# Mutations in a minibinder against a Salinicola DUF1654 protein

The target is a DUF1654 domain-containing protein from Salinicola, or possibly one domain of it.

Target sequence: MAKPRKPSSYELLAERVRHQITGANNRGATHVRLERFDTESPADWDRLLEEFETVDYVTVTRTADGEALVSWNPVEAEASM

The starting design, a 91-residue minibinder: SEEEAEKMVKFMRENLEKILKEFPSLSESDRRFLREIVGRLIPIIRRRIVEKGEEFDYEGVRDFIRKQVETVATSKGGRPIVWASVLSLEN

Predicted structure:
């Protein structure tokens, strides 16, 4: 599909988060706790979380600076609409 | 080129609708989510073709879209996985 190229810091963050969500989902979880690494931009982090906050049926709870809980429980997500 | 990008965009929209028909078990809210996802993917790919000169294989793009539809259709956590996948393609 896409040709490989050097990814941006935002792309690397998004890919790391994708891996964490996928792993949690494969374990049967309905949520995952995410932490921003020291090497990751606070601006990229906020941008990524804002994108998830716009998605119906996904809930983001910002638990601390650089920490968030992302949930995809259909019942909980539908309730928060 | 812009012409190449427009052809790709048309291909993506048409193939999304064809692929959605292959998954009759999808709820209407899942179909709406998947249309939104492709709507977000389109400007990303358009920019990469037009501004960055990247080449995208039509079959590869269709396979990517099909994988996202399958992920939503078969997994409780499919929506955030698919969203993150599209965001990881953003510049």
């Amino acid at each position: 599909m896409a040709k490989p190229r050097k990814p941006s810091s935002y792309e690397l963050l998004a890919e790391r988060v994708r891996h964490q969500i996928t792993g949690a989902n494969n374990r049967g979880a309905t949520h995952v706790r995410l932490e921003r690494f020291d090497t990751e931009s606070p601006a990229d982090w906020d941008r990524l979380l804002e994108e998830f906050e716009t998605v119906d049926y996904v809930t983001v709870t910002r638990t601390a600076d650089g920490e968030a809980l992302v949930s995809w429980n259909p019942v909980e997500a539908e309730a928060s609409m | 080129s812009e012409e190449e990008a427009e052809k790709m965009v048309k291909f993506m929209r048409e193939n999304l609708e064809k692929i959605l028909k292959e998954f009759p078990s999808l709820s209407e809210s899942d179909r709406r989510f998947l249309r939104e996802i492709v709507g977000r993917l389109i400007p990303i790919i358009r920019r990469r073709i037009v501004e960055k000169g990247e080449e995208f294989d039509y079959e590869g793009v269709r396979d990517f879209i099909r994988k996202q539809v399958e992920t939503v259709a078969t997994s409780k956590g499919g929506r955030p996985i698919v969203w993150a996948s599209v965001l990881s393609l953003e510049n």

The site spans the target's N-terminal tail and the helical stretches Tyr10–Asn25 and Arg47–Phe52. It also includes the Val55–Tyr57 loop, the strand residues Val58 and Trp72, and the C-terminal segment. All structures and changes in binding described here are computed, not measured. Each candidate carries one binder mutation and is compared with the running best, initially the starting design.

## 1. Ser75Ile

Set against the running best, the Ser75Ile variant is predicted to bind far more weakly. Binder Ser75, in the loop before helix 4, hydrogen-bonds to target Asn25. Isoleucine has no hydroxyl to make that bond, and its branched bulk may disturb the loop. The mutant cannot be placed reliably on the target, so both explanations remain inferences.

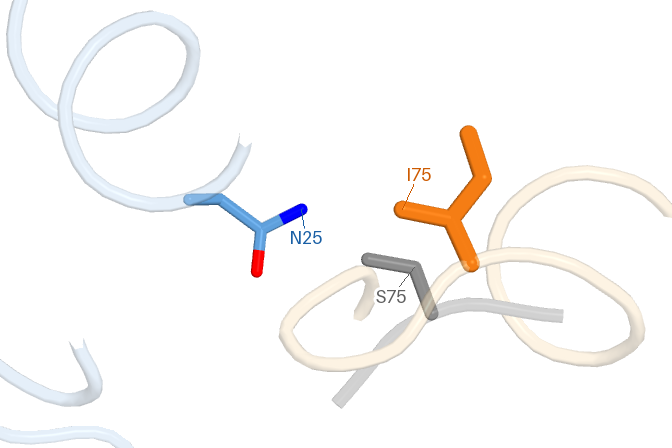
Ser75Ile beside target Asn25, with the old side chain gray, the new one orange and target residues blue. In every panel, a dashed line is a polar contact in that particular model; the text goes by what most predictions agree on, which may be fewer bonds.

## 2. Arg32Gln

For Arg32Gln, predicted binding persists essentially unchanged. Neither arginine nor glutamine at this helix 2 position makes lasting contact with the target, so the positive charge appears dispensable.

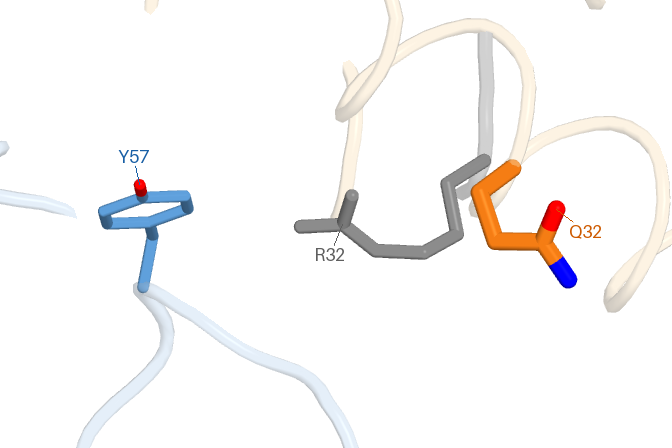
Arg32Gln with target Tyr57.

## 3. Ile81Val

With Ile81Val, computed affinity for the target worsens. Binder Ile81, in helix 4, lies against target Ile21, Thr22 and Asn25. Valine, one carbon smaller, still reaches Ile21 and Asn25 but not Thr22, which suggests that this surface needs the full length of isoleucine.

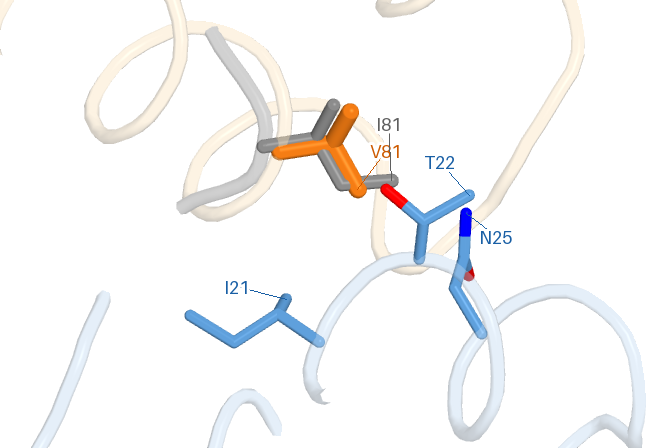
Ile81Val with target Ile21, Thr22 and Asn25.

## 4. Arg40Ala

When introduced into the binder, Arg40Ala impairs predicted binding. Arg40 extends from helix 2 to form a salt bridge with target Glu51. Alanine is short and uncharged and keeps no regular contact, so the lost ion pair is the likely cause.

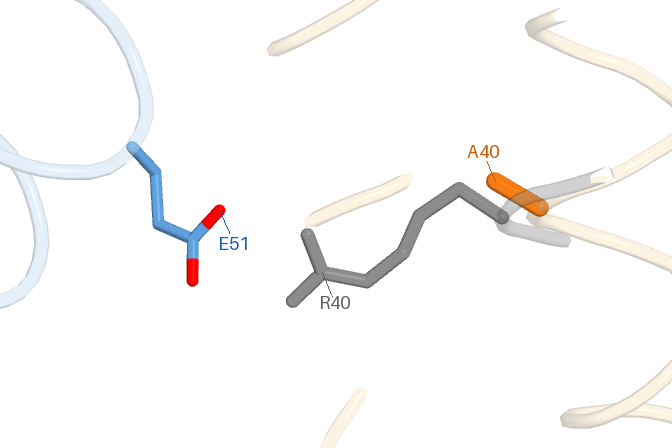
Arg40Ala with target Glu51.

## 5. Arg48Ile

Arg48Ile leaves the binder's modelled hold on the target about as it was. Binder Arg48, in helix 2, sits near the similarly charged target Arg5. Isoleucine removes that pairing without forming a stable contact of its own. Any repulsion is probably mild, as it often is between flexible side chains in water.

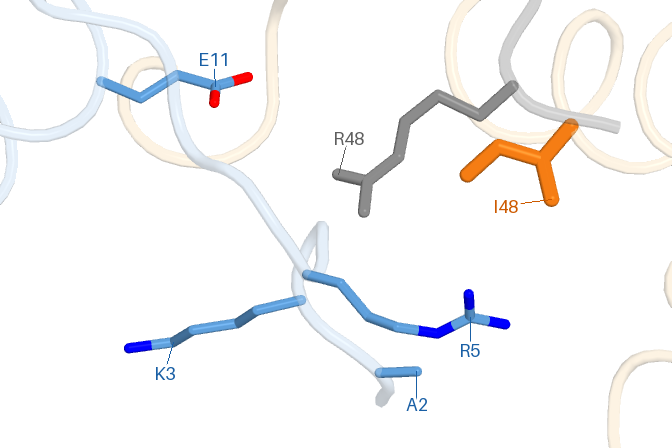
Arg48Ile with target Ala2, Lys3, Arg5 and Glu11.

## 6. Glu90Ala

After Glu90Ala, the binder is expected to bind much as before. Glu90, in the binder's C-terminal loop, forms a salt bridge with target Arg47, whereas alanine rests against target Tyr10. Either the bridge contributes little or the small nonpolar contact compensates for it. The starting design remains the running best.

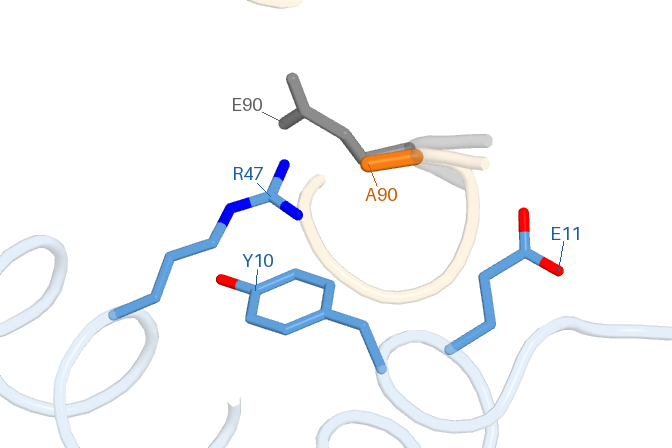
Glu90Ala with target Tyr10, Glu11 and Arg47.

## 7. Asp30Asn

The Asp30Asn variant is compared with the running best, and its predicted binding is superior. Binder Asp30, in helix 2, has no consistent target contact, while asparagine just grazes target Met81. Elsewhere, binder Arg79 gains packing against target Val55. A neutral amide may suit the approach to the target's C-terminal end better than a carboxylate, although so light a contact does not establish the cause. The mutation is carried forward.

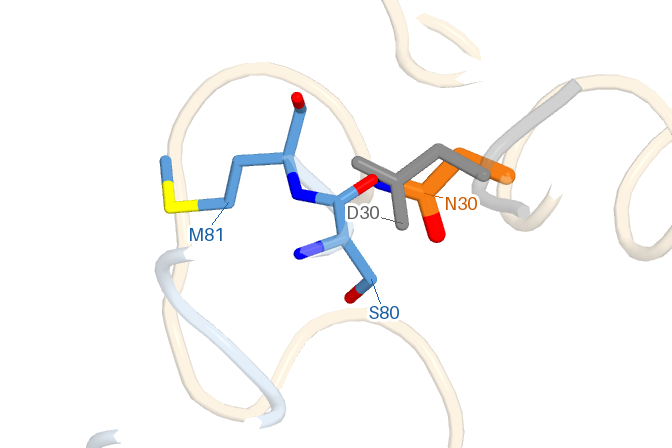
Asp30Asn with target Ser80 and Met81.

## 8. Glu90Met

For Glu90Met, predicted binding deteriorates. In the running best, binder Glu90 lies against target Tyr10 and Arg47 and pairs with the arginine's charge. Methionine retains only Tyr10.

Farther away, binder Ser27, Ser29 and Asp57 gain contacts with the target's ends. However, binder Arg79 loses target Val55 and a hydrogen bond to the Asp56 backbone, and binder Pro80 loses target Phe52. Since alanine is tolerated without the salt bridge, the difficulty may be a long nonpolar side chain that shifts helix 4.

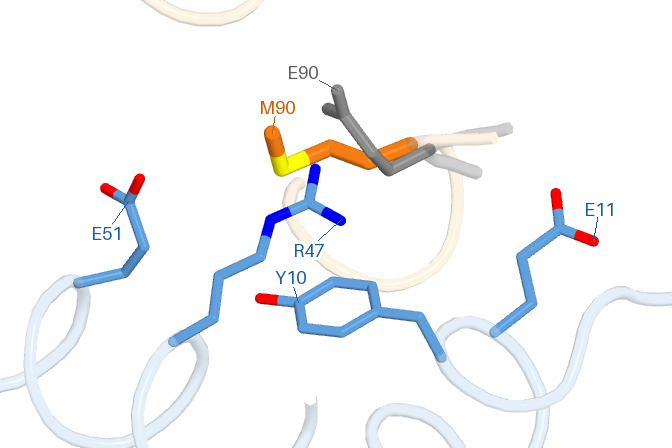
Glu90Met with target Tyr10, Glu11, Arg47 and Glu51.

## 9. Pro80Leu

Pro80Leu lowers the computed affinity. Binder Pro80, early in helix 4, sits in a hydrophobic patch formed by target Ile21, Phe52, Val58 and Trp72, and leucine touches the same residues. Binder Leu87 gains target Phe52, but binder Phe33 and Arg79 lose target Val55, and binder Glu54 loses its packing against target Arg5. The compact, rigid proline ring plausibly seats the binder better than the bulkier leucine.

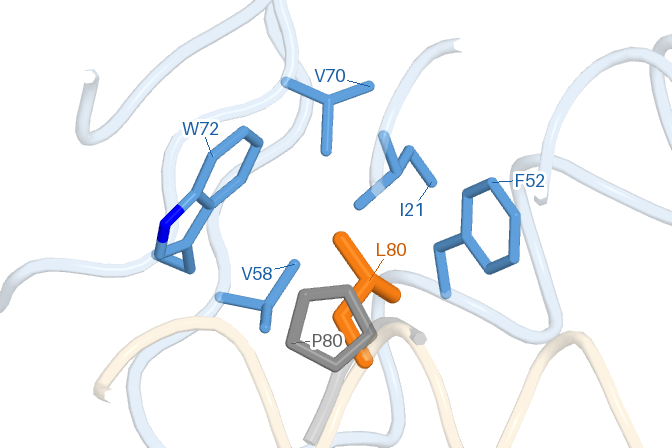
Pro80Leu with target Ile21, Phe52, Val58, Val70 and Trp72.

## 10. Arg13Glu

Introducing Arg13Glu has no appreciable effect on predicted binding. This helix 1 position lies away from the target with either charge. Packing lapses between binder Glu54 and target Arg5, and between binder Leu87 and target Leu48, apparently at little cost.

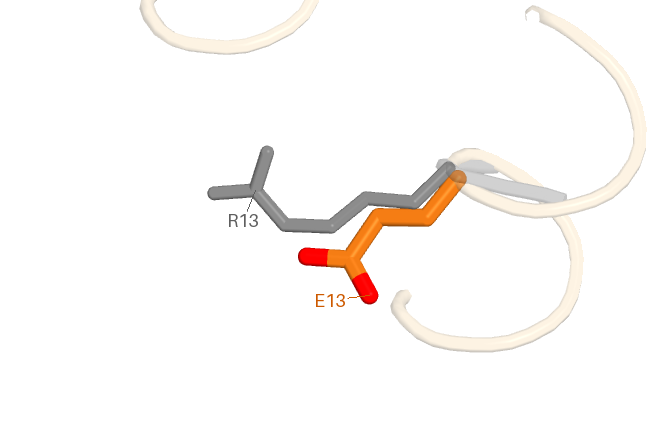
Arg13Glu, with no target residue near enough to be drawn.

## 11. Glu90Leu

Glu90Leu leaves the modelled hold on the target far looser. Leucine gives up the glutamate's salt bridge and close packing, and only brushes target Ser8, Tyr10, Glu11 and Arg47. Taken with alanine and methionine, this suggests that the largely polar patch accepts an acidic or small residue but accommodates nonpolar bulk poorly.

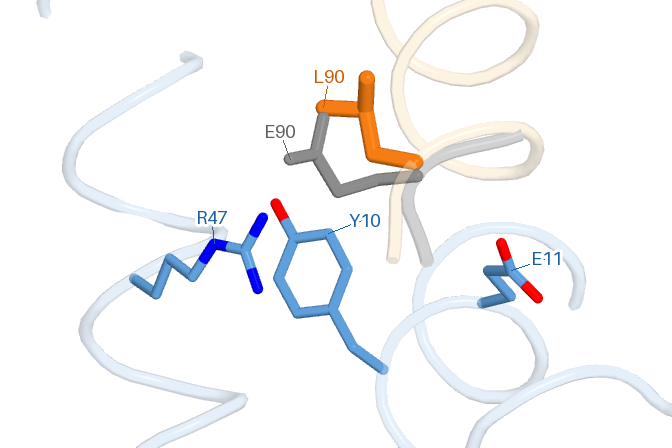
Glu90Leu with target Tyr10, Glu11 and Arg47.

## 12. Ile81Thr

After Ile81Thr, the binder is expected to bind more loosely. Threonine hydrogen-bonds to target Asn25 but gives up isoleucine's packing against Ile21, Thr22 and Asn25. Target Phe52 also exchanges its contact with binder Pro80 for one with Leu87. As with valine, a shorter side chain seems to leave the surface underfilled, and the hydrogen bond does not appear to make up the loss.

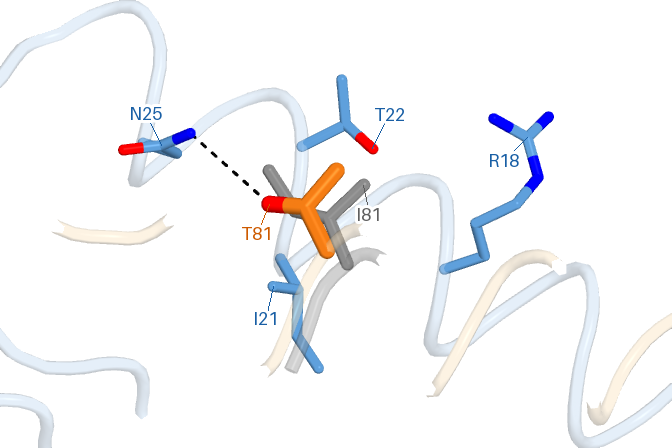
Ile81Thr with target Arg18, Ile21, Thr22 and Asn25.

## 13. Ile37Met

Set against the running best, the Ile37Met variant is predicted to bind more strongly. Neither residue at this helix 2 position maintains contact with the target, so the contacts do not explain the gain. Flexible, unbranched methionine might adjust the binder's internal packing. The mutation joins Asp30Asn in the running best.

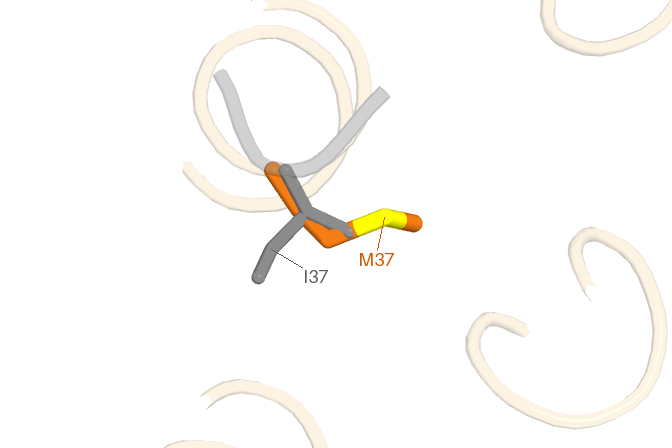
Ile37Met, with no target residue in drawing range.

## 14. Glu55Val

For Glu55Val, predicted binding stays about level. Binder Glu55, in the loop between helices 2 and 3, skims target Met1, Ala2 and Lys3, and valine skims only Ala2. Such glancing contacts with the tail probably contribute little.

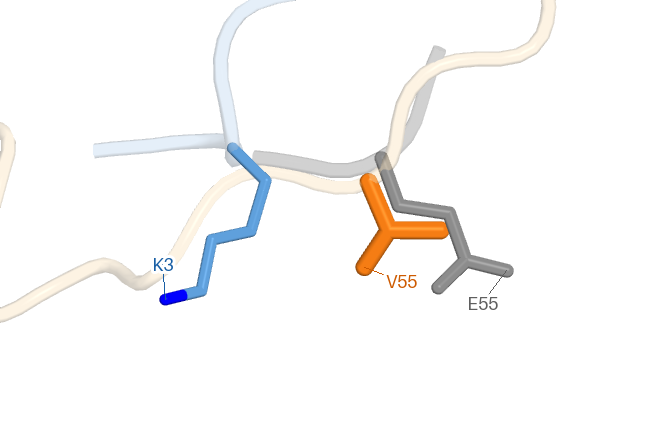
Glu55Val with target Lys3.

## 15. Trp83Leu

With Trp83Leu, computed affinity improves. Binder Trp83, in helix 4, covers target Glu51, Phe52 and Val55 and hydrogen-bonds to the Glu51 backbone. Leucine keeps only the packing against Glu51 and Phe52. Binder Ala84 also loses target Phe52, and binder Leu87 loses target Leu48.

These losses do not account for the gain. One possibility is that leucine, which is smaller and favors helices, fits here with less strain than the indole ring. The mutation is carried forward.

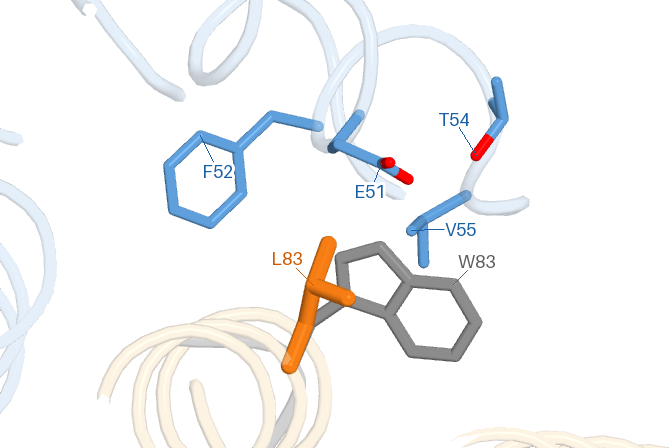
Trp83Leu with target Glu51, Phe52, Thr54 and Val55.

## 16. Gly77Trp

When introduced into the binder, Gly77Trp weakens predicted binding. Gly77, in the loop before helix 4, hydrogen-bonds through its backbone to target Asn25. Tryptophan preserves that bond and adds one to the backbone of target Ala29. It also spreads over target Ile21, Ala24, Asn25, Thr30–Val32 and Val70–Trp72.

Binder Lys76 gains target Trp72, but binder Pro80 loses it, and binder Phe33 loses target Val55. The large ring may displace established packing, or the loop may need glycine's backbone freedom.

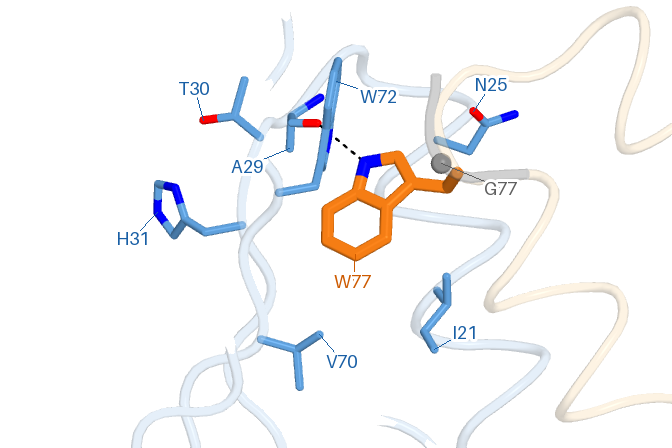
Gly77Trp with target Ile21, Asn25, Ala29, Thr30, His31, Val70 and Trp72.

## Final design

The best design overall combines Asp30Asn, Ile37Met and Trp83Leu. It is predicted to bind far better than the starting design, and its interface is modelled with confidence.

Final sequence: SEEEAEKMVKFMRENLEKILKEFPSLSESNRRFLREMVGRLIPIIRRRIVEKGEEFDYEGVRDFIRKQVETVATSKGGRPIVLASVLSLEN

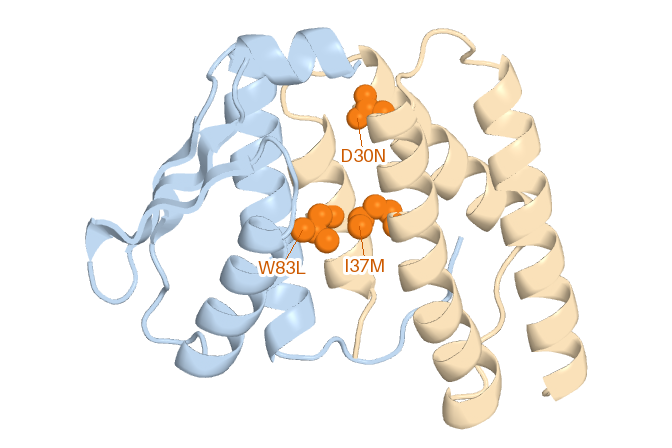
The final complex, with the target pale blue, the binder pale orange and side chains that differ from the start as orange spheres.

## What the predictions favor

The predictions favor an interface centered on binder helix 4. Compact Pro80 suits the patch of target Ile21, Phe52, Val58 and Trp72, and nonpolar Ile81 spans target Ile21, Thr22 and Asn25. Against target Glu51 and Phe52, leucine is preferred to tryptophan at binder position 83. The preceding loop fares best with small residues, Ser75 and Gly77, near target Asn25.

In binder helix 2, the predictions favor positively charged Arg40 opposite target Glu51, and methionine at position 37 for reasons that remain unclear. They also favor neutral Asn30, which in the final model hydrogen-bonds to the backbone of target Ser80. Binder Phe33 meets target Val55, while binder Phe56, Val61 and Phe64 gather around target Met1, although these positions are untested.

Binder positions 13, 32, 48 and 55 tolerate the substitutions tried, and position 90 accepts glutamate or alanine. The changes to avoid are shortening Ile81, removing the Arg40 salt bridge, and placing bulky nonpolar side chains at binder positions 75, 77, 80 or 90, even where they add contacts.